# Side-chain changes in an antibody Fv designed against a bacterial HD domain-containing protein

Target, a bacterial HD domain-containing protein: MSSGLSQRFEDALTFTARLHATQTRKGTEIPYIAHLLAVASLVITHGGDQDEAIAGLFHDTIEDQGGRPTWEMIRAQFGERVAAIIDGCTDTDVQLKPPWRERKERYLHHLRAASPSVKLVAAAVCEV

Starting Fv: VH: EVQLVQSGAEVKKPGESLKISCKGSGYSYGVQFISWVRQMPGKGLEWMGFILLDFGLGNYAPSFQGQVTISADKSISTAYLQWSSLKASDTAMYYCARIELKDKSYFMSSWGQGTLVTVSS VL: DIQMTQSPSSLSASVGDRVTITCRASQSISKYLAWYQQKPGKAPKLLIYAASTLQSGVPSRFSGSGSGTDFTLTISSLQPEDFATYYCQQSYTLPFTFGQGTKVEIK

Folding the sequences together gives this model.
């Protein structure tokens, strides 16, 4: 039996799909789930574990879907490691959103100090 | 539009168990969050916790953790609030409410009519 | 937990008056605040979410403003049906918390 992905990953797929059900990619009509699936796929393909793949599915949660309450729900259901990876991938605090270029540059600086798991997921986000 | 219909008023004695219900209809596709809110006689509103109807996943406010059980039966779109042993201090009006997520904000968009629970010795 | 403090606890006003209710959070909650109206014997009803967004079907005399820690609900011209208790509620973090309520009574 494979030990890579389990019911936890299936639960995460379902939850993120419903959470982002009405969201599209900025400036398009493409369902946002396509982006999340691509991120998770790259994480898995590059040797990420289940927690890292799940974090990829939820990487934009703090910024896009409910902020801290949603993050707390994910932590309770999927564990502290998943929640920590998501927190490390967040490019800004929910209270302030500087111009895109400034946010991107601060995010890249933050990323250089990040854990290996945060780097993996963040790299996948940048590819897609 | 989402409608929430709660079970009827209850008169109980201390030490008895109780399970009250909140049946929803009119849900759109997505995540269905059902919250429970207590209002003690003459007092304000207290958020007790919520449940994700389709997943059975939930969260409790700290003061209610271990004091009540929030559960769901997704096959009949129903959330429950349950006590194993009622106390007189549990006397209150209990509302269920649908939590909506829109514009990155959670809010309680639809409310049930309330269930009055009276616990008297 | 984030404490929400409403002012005043009660007020008396006449029909046609401008009524202002404030809500203060114990820490910044950005714009993640909702306002509810509750009439005696009835369930609460959502008025405003995200600090200033009016819920569908709510009269335009209701408005909300603020961000951070200080928020205001305004009723521009009080009507007889507006006598109720009003609650703010933060949705910035769990547990969600309500203000203690503001009772609006007719003079």
């Amino acid at each position: 039996m494979s030990s890579g992905l389990s019911q936890r990953f299936e639960d995460a797929l379902t939850f993120t799909a419903r959470l982002h059900a009405t969201q599209t990619r900025k400036g398009t009509e493409i369902p946002y789930i396509a982006h999340l699936l691509a991120v998770a796929s790259l994480v898995i393909t590059h040797g990420g574990d289940q927690d890292e793949a799940i974090a990829g599915l939820f990487h934009d949660t703090i910024e896009d879907q409910g902020g801290r309450p949603t993050w707390e729900m994910i932590r309770a259901q999927f564990g502290e490691r998943v929640a920590a990876i998501i927190d490390g991938c967040t490019d800004t605090d929910v209270q302030l959103k500087p111009p895109w270029r400034e946010r991107k540059e601060r995010y890249l600086h933050h990323l250089r100090a990040a854990s290996p798991s945060v780097k993996l997921v963040a790299a996948a986000v940048c590819e897609v | 539009e989402v409608q929430l219909v709660q079970s009827g008023a209850e008169v109980k004695k201390p030490g008895e168990s109780l399970k009250i219900s909140c049946k929803g209809s009119g849900y759109s596709y997505g995540v269905q969050f059902i919250s429970w809110v207590r209002q003690m006689p003459g007092k304000g509103l207290e958020w007790m916790g919520f449940i994700l109807l389709d997943f059975g996943l939930g969260n409790y406010a700290p003061s209610f953790q271990g004091q009540v059980t929030i559960s769901a039966d997704k096959s009949i779109s129903t959330a429950y609030l349950q006590w194993s042993s009622l106390k007189a201090s549990d006397t209150a009006m209990y509302y269920c409410a649908r939590i909506e997520l829109k514009d990155k904000s959670y809010f309680m968009s639809s409310w049930g009519q309330g269930t009055l629970v009276t616990v008297s010795s | 937990d984030i404490q929400m403090t409403q002012s005043p606890s009660s007020l008396s006003a006449s029909v046609g008056d401008r009524v202002t209710i404030t809500c203060r959070a114990s820490q910044s909650i950005s714009k993640y605040l909702a306002w509810y109206q509750q009439k005696p014997g009835k369930a609460p009803k959502l008025l405003i979410y995200a600090a200033s967004t009016l819920q569908s079907g709510v009269p335009s005399r209701f408005s909300g403003s603020g961000s951070g820690t200080d928020f205001t609900l305004t009723i521009s011209s009080l009507q007889p049906e507006d006598f109720a208790t009003y609650y703010c509620q933060q949705s910035y973090t769990l547990p969600f918390t309500f203000g203690q309520g503001t009772k609006v009574e007719i003079k």

The site is mostly helical. The heavy chain covers the target from Thr14 to Ala21 and reaches a second stretch, Glu63 to Gln77, which it shares with light CDR-L3. Binder residues are marked heavy or light and numbered sequentially along each chain. All structures and effects on binding described here are computed, not measured. Each variant is compared with the baseline, the best design up to that point.

## 1. Light p.Ser30Pro and p.Leu94Pro

The light-chain changes p.Ser30Pro and p.Leu94Pro are predicted to weaken binding greatly. In the baseline, light Leu94 in CDR-L3 rests against target Pro69 and Glu72 and hydrogen-bonds to Glu72 through its backbone, while light Ser30 makes no stable contact. The variant cannot be placed reliably on the target. Proline lacks a backbone NH and restricts loop shape, so either substitution could be disruptive. Neither is kept.

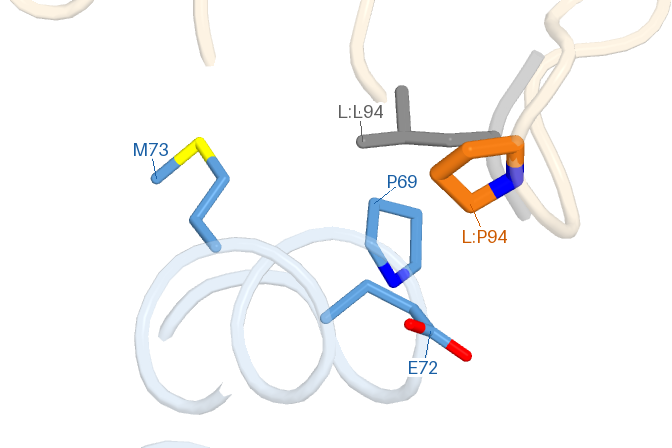
Light p.Leu94Pro beside target Pro69, Glu72 and Met73, with the old side chain gray, the new one orange and target residues blue. These views use one predicted model apiece and draw its polar contacts as dashes; the text follows the consensus of the predictions, so the two can differ.

## 2. Heavy p.Gly30Thr

Heavy p.Gly30Thr, placed in the baseline, leaves predicted binding about where it was. Both glycine and threonine at this CDR-H1 position only graze target Arg18, and heavy Asp54 loses its close packing against that arginine. Glycine stays.

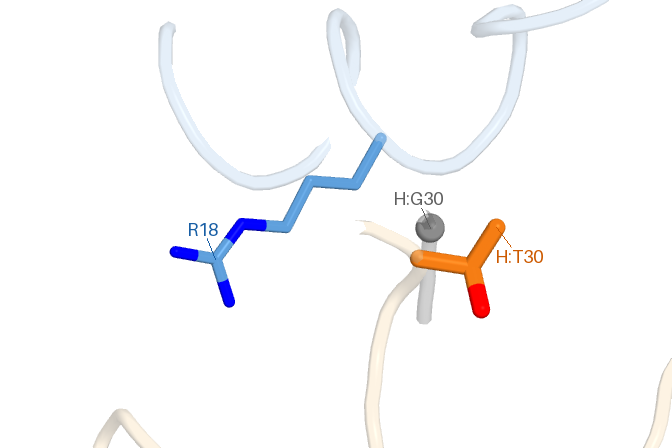
Heavy p.Gly30Thr with target Arg18.

## 3. Heavy p.Tyr106Arg, light p.Ser28Ile and light p.Leu94Gln

The variant combining heavy p.Tyr106Arg with light p.Ser28Ile and p.Leu94Gln loses much of its predicted affinity. Heavy Tyr106 in CDR-H3 lies across target Gly66, Pro69 and Met73 and hydrogen-bonds to Thr70. Light Leu94 also covers target Pro69, whereas light Ser28 has no lasting contact. No dependable binding geometry emerges, possibly because charged and polar groups now face a largely nonpolar patch. The changes are discarded.

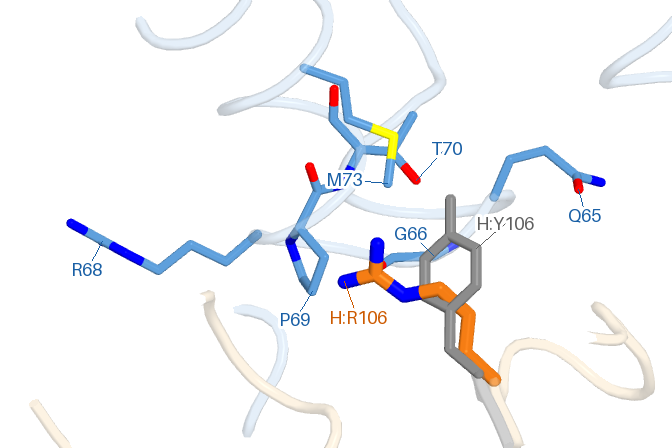
Heavy p.Tyr106Arg, laid onto the earlier design's pose, near target Gly66, Pro69, Thr70 and Met73.

## 4. Light p.Ser28Arg and p.Ser91Lys

Light p.Ser28Arg in CDR-L1 and p.Ser91Lys in CDR-L3 leave modelled binding essentially as is. Light residue 28 still has no consistent partner, and light residue 91 still just brushes target Pro69. The added positive charges form no salt bridge with the target, and both serines remain.

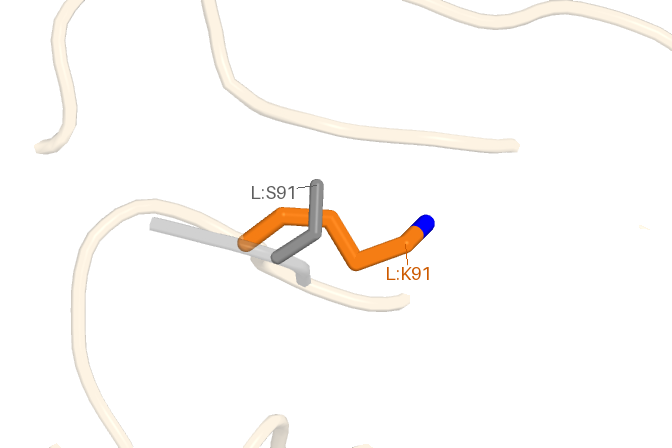
Light p.Ser91Lys, with no target residue near enough to be drawn.

## 5. Heavy p.Asp54Ser and light p.Tyr92Arg

Heavy p.Asp54Ser and light p.Tyr92Arg, introduced together, shift predicted binding sharply for the worse. Heavy Asp54 in CDR-H2 forms a salt bridge with target Arg18, which serine cannot do. Light Tyr92 skims target Arg68 and Pro69, so an arginine there might meet charge repulsion. The variant's placement is too uncertain to confirm either explanation, and the baseline stands.

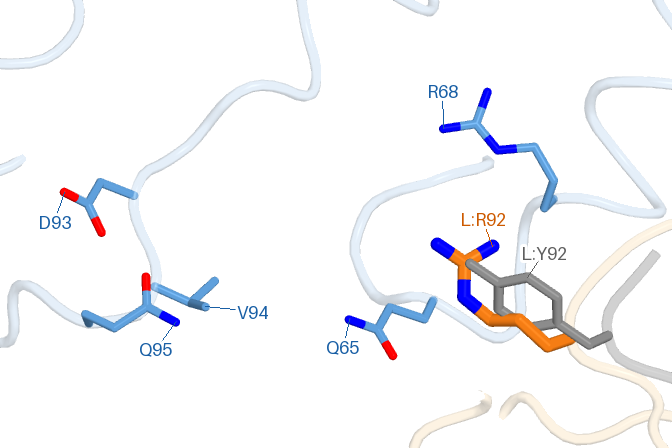
Light p.Tyr92Arg with target Gln65, Arg68, Asp93, Val94 and Gln95.

## 6. Light p.Tyr92Phe

The light p.Tyr92Phe variant roughly keeps its computed affinity. Phenylalanine makes the same marginal contact with target Arg68 and Pro69, suggesting that the tyrosine hydroxyl contributes little. The change is not adopted.

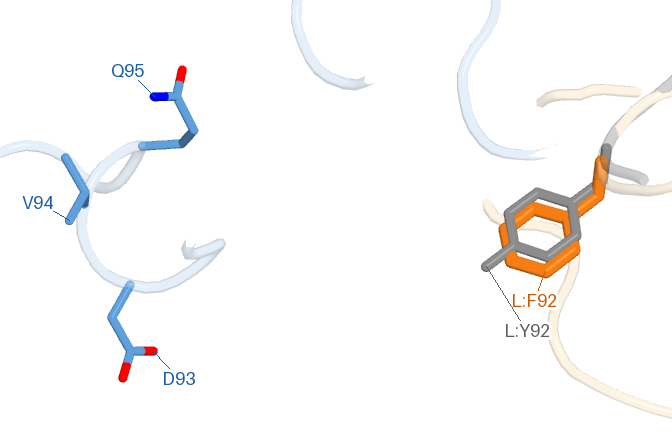
Light p.Tyr92Phe with target Asp93, Val94 and Gln95.

## 7. Heavy p.Phe33Val and p.Leu57Thr

Heavy p.Phe33Val in CDR-H1 and p.Leu57Thr in CDR-H2 strengthen predicted binding. Valine preserves the contact with target Met73, and heavy Leu52 now reaches that methionine too, perhaps because removing the ring makes room. Threonine stays against target Gln77 and adds a hydrogen bond that a leucine side chain cannot offer.

The gain comes although light Thr93 and Leu94 lose their hydrogen bonds to target Glu72, and heavy Asp54 loses its packing, but not its salt bridge, with target Arg18. The two changes cannot be credited separately, and both enter the baseline.

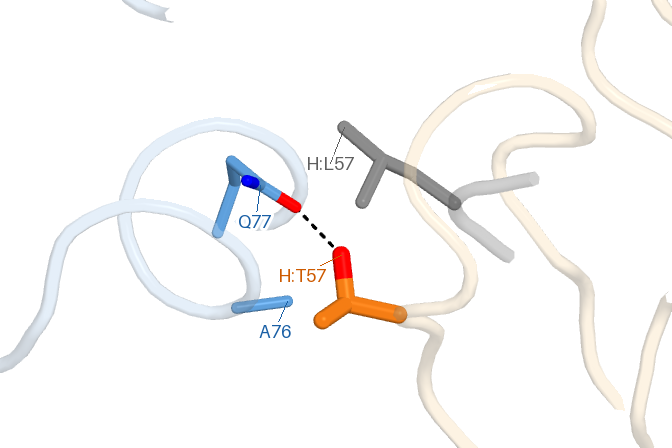
Heavy p.Leu57Thr with target Ala76 and Gln77.

## 8. Heavy p.Tyr29Arg and light p.Phe96Trp

Heavy p.Tyr29Arg and light p.Phe96Trp, placed in the new baseline, shift modelled binding unfavorably. Heavy Tyr29 lies against target Arg18 and Ala21, while its replacement only grazes Ala21. Light Trp96 meets target Pro69 as phenylalanine does. The cost could reflect lost packing in CDR-H1, extra bulk in CDR-L3, or both. Neither change is carried forward.

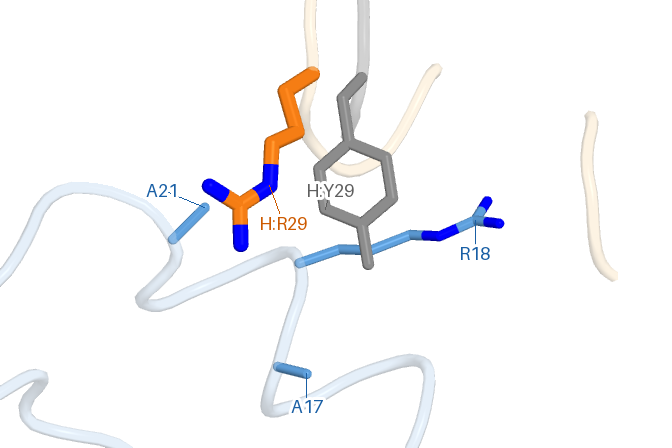
Heavy p.Tyr29Arg with target Ala17, Arg18 and Ala21.

## 9. Heavy p.Val31Leu

The heavy p.Val31Leu variant gains predicted affinity. This CDR-H1 position contacts target Phe15, Arg18 and Leu19 both before and after, so new partners do not explain the gain. The longer aliphatic side chain plausibly fills this largely hydrophobic helix face more snugly. Leucine joins the baseline.

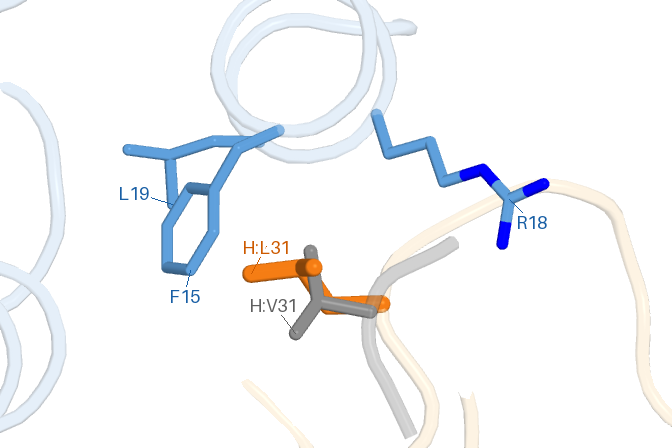
Heavy p.Val31Leu with target Phe15, Arg18 and Leu19.

## 10. Heavy p.Ile99Leu, p.Ser105Ala and p.Tyr106Trp

The heavy CDR-H3 changes p.Ile99Leu, p.Ser105Ala and p.Tyr106Trp are predicted to strengthen binding. Like tyrosine, heavy Trp106 covers target Gly66, Pro69 and Met73 and hydrogen-bonds to Thr70. Heavy Leu99 newly brushes target Met73, and heavy residue 105 remains without a stable contact. The broader indole ring may cover the patch better, but a subtle reshaping of the loop by the other two changes is also possible. All three are retained.

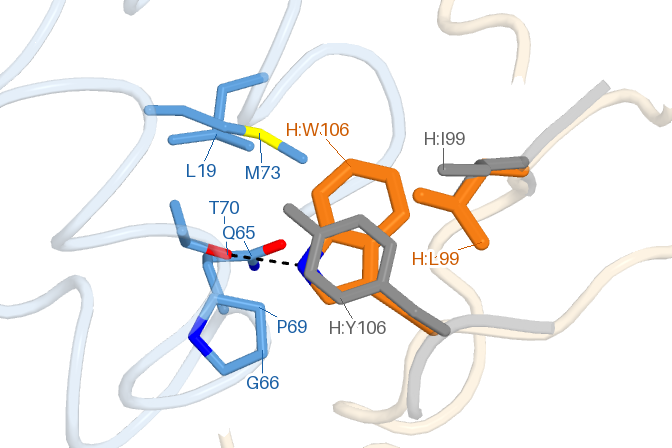
Heavy p.Tyr106Trp and p.Ile99Leu with target Leu19, Gln65, Gly66, Pro69, Thr70 and Met73.

## 11. Heavy p.Asp54Glu

Heavy p.Asp54Glu, added to this baseline, leaves computed binding about where it was. The longer acid gives up the salt bridge and makes only glancing contact with target Arg18, which gains a hydrogen bond to the backbone of heavy Gly30. Either that bond compensates or the salt bridge is worth little. Aspartate stays.

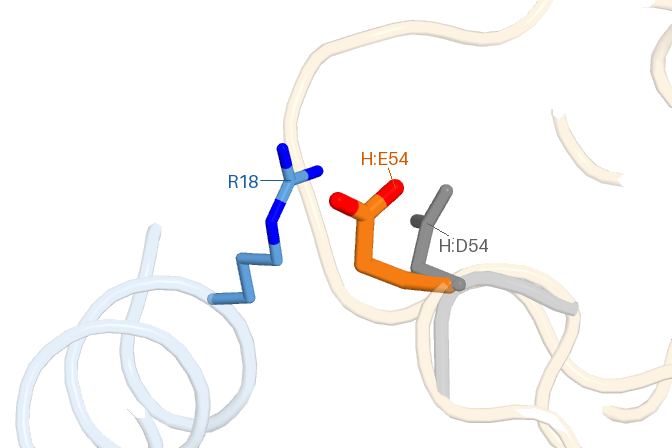
Heavy p.Asp54Glu with target Arg18.

## 12. Heavy p.Tyr29Pro

The heavy p.Tyr29Pro variant holds approximately the same predicted affinity. Proline exchanges the tyrosine's contacts with target Arg18 and Ala21 for packing against target Thr22. An aromatic ring therefore appears dispensable here, though the baseline retains it.

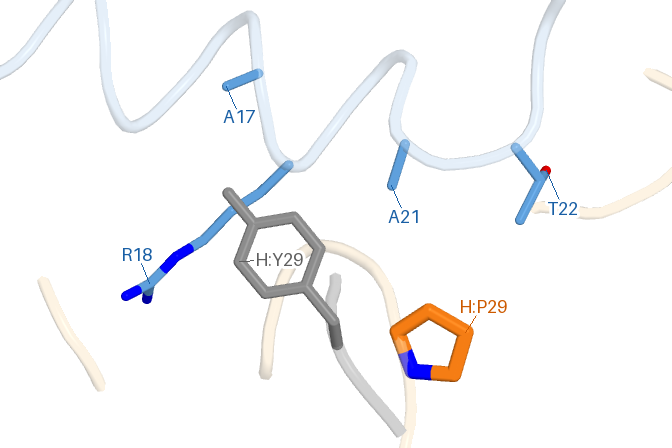
Heavy p.Tyr29Pro with target Ala17, Arg18, Ala21 and Thr22.

## 13. Light p.Leu94Met

Light p.Leu94Met in CDR-L3 leaves expected binding much as it is. Methionine maintains the contacts with target Pro69 and Glu72 and extends to Met73. A flexible nonpolar side chain seems an adequate substitute, but its extra reach brings no clear benefit, and leucine remains.

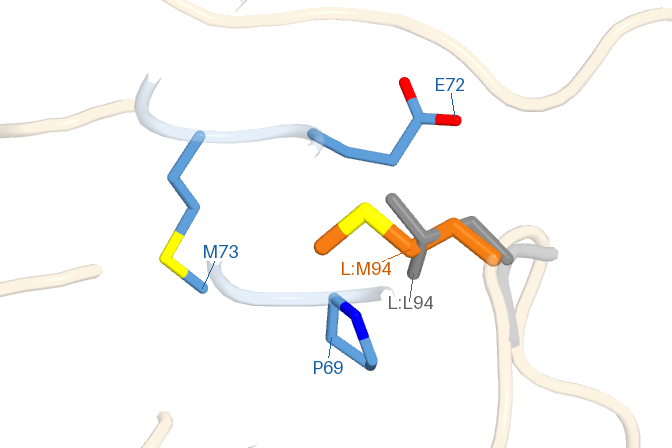
Light p.Leu94Met with target Pro69, Glu72 and Met73.

## 14. Heavy p.Tyr29Arg, heavy p.Gly30Thr and light p.Thr93Asp

Heavy p.Tyr29Arg and p.Gly30Thr, placed in the baseline with light p.Thr93Asp, hardly move predicted binding. Heavy Arg29 loosens the contact with target Arg18 and Ala21, which heavy Thr30, like glycine, merely skims. Light Asp93 settles against target Arg68, where threonine has only faint contact, and their opposite charges may offset a loss in CDR-H1. Alternatively, heavy Arg29 costs little, which would point toward light Trp96 as the liability in variant 8. The baseline is unchanged.

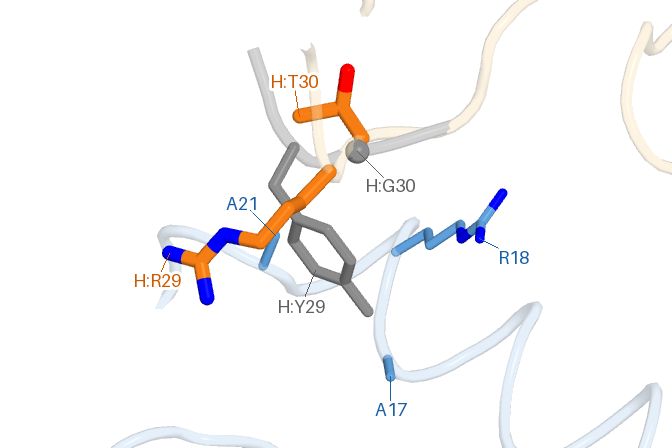
Heavy p.Tyr29Arg and p.Gly30Thr with target Ala17, Arg18 and Ala21.

## 15. Heavy p.Leu31Asp, heavy p.Phe55Pro and light p.Leu94Phe

The variant carrying heavy p.Leu31Asp, heavy p.Phe55Pro and light p.Leu94Phe loses predicted affinity. Heavy Asp31 abandons target Phe15 and Leu19 and scarcely reaches Arg18. Heavy Pro55 keeps target Gln77 but loses Thr14 and Phe15, while light Phe94 preserves leucine's contacts. Elsewhere, heavy Thr57 loses its hydrogen bond to target Gln77, and heavy Leu101 picks up target Leu19. Uncovering the hydrophobic surface around target Phe15 is a likely cause, although no change is isolated. None is kept.

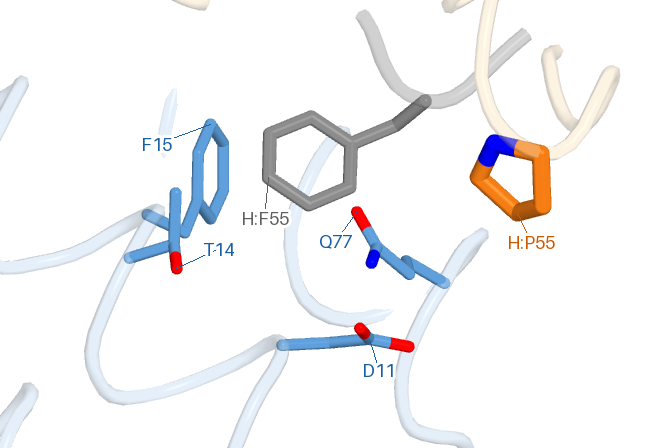
Heavy p.Phe55Pro with target Asp11, Thr14, Phe15 and Gln77.

## Final design and target preferences

The best design is variant 10, predicted to bind far better than the starting Fv and modelled with a confident interface. It carries heavy p.Val31Leu, p.Phe33Val, p.Leu57Thr, p.Ile99Leu, p.Ser105Ala and p.Tyr106Trp, with the light chain unaltered.

Final Fv: VH: EVQLVQSGAEVKKPGESLKISCKGSGYSYGLQVISWVRQMPGKGLEWMGFILLDFGTGNYAPSFQGQVTISADKSISTAYLQWSSLKASDTAMYYCARLELKDKAWFMSSWGQGTLVTVSS VL: DIQMTQSPSSLSASVGDRVTITCRASQSISKYLAWYQQKPGKAPKLLIYAASTLQSGVPSRFSGSGSGTDFTLTISSLQPEDFATYYCQQSYTLPFTFGQGTKVEIK

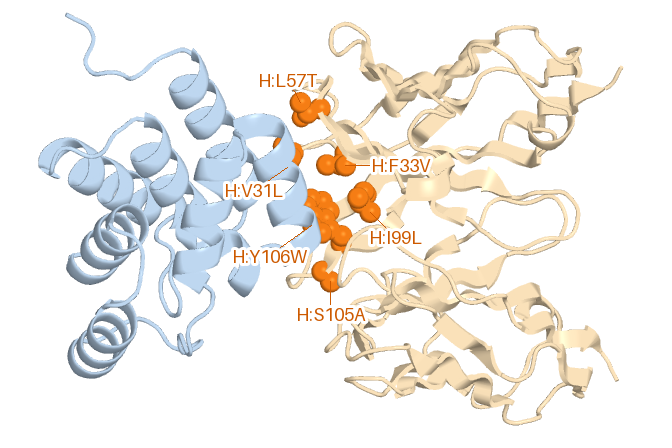
The whole final complex, with the target pale blue, the binder pale orange and side chains that differ from the start as orange spheres.

The predictions favor nonpolar coverage of two patches. Around target Phe15, this comes from heavy Leu31, Leu52 and Phe55, and leucine at heavy 31 is the only gain traced to a single change. Around target Pro69 and Met73, it comes from heavy Val33, Phe50, Leu52 and Trp106, with light Phe96 and either leucine or methionine at light 94. Heavy 106 appears to suit an aromatic ring that can also hydrogen-bond to target Thr70.

Polar contacts border these patches: heavy Thr57 hydrogen-bonds to target Gln77, and heavy Asp54 and Lys104 form salt bridges with target Arg18 and Asp64, respectively. Either acid serves at heavy 54. Heavy 29 and 30 and light 28 and 91 accept some substitutions without predicted gain.

The predictions disfavor combinations that put charge at heavy 31 or 106, proline at heavy 55, or proline or glutamine at light 94. They also disfavor pairing heavy Ser54 with light Arg92, and heavy Arg29 with light Trp96. Each of these cautions rests on changes made together, so it applies less certainly to any one substitution.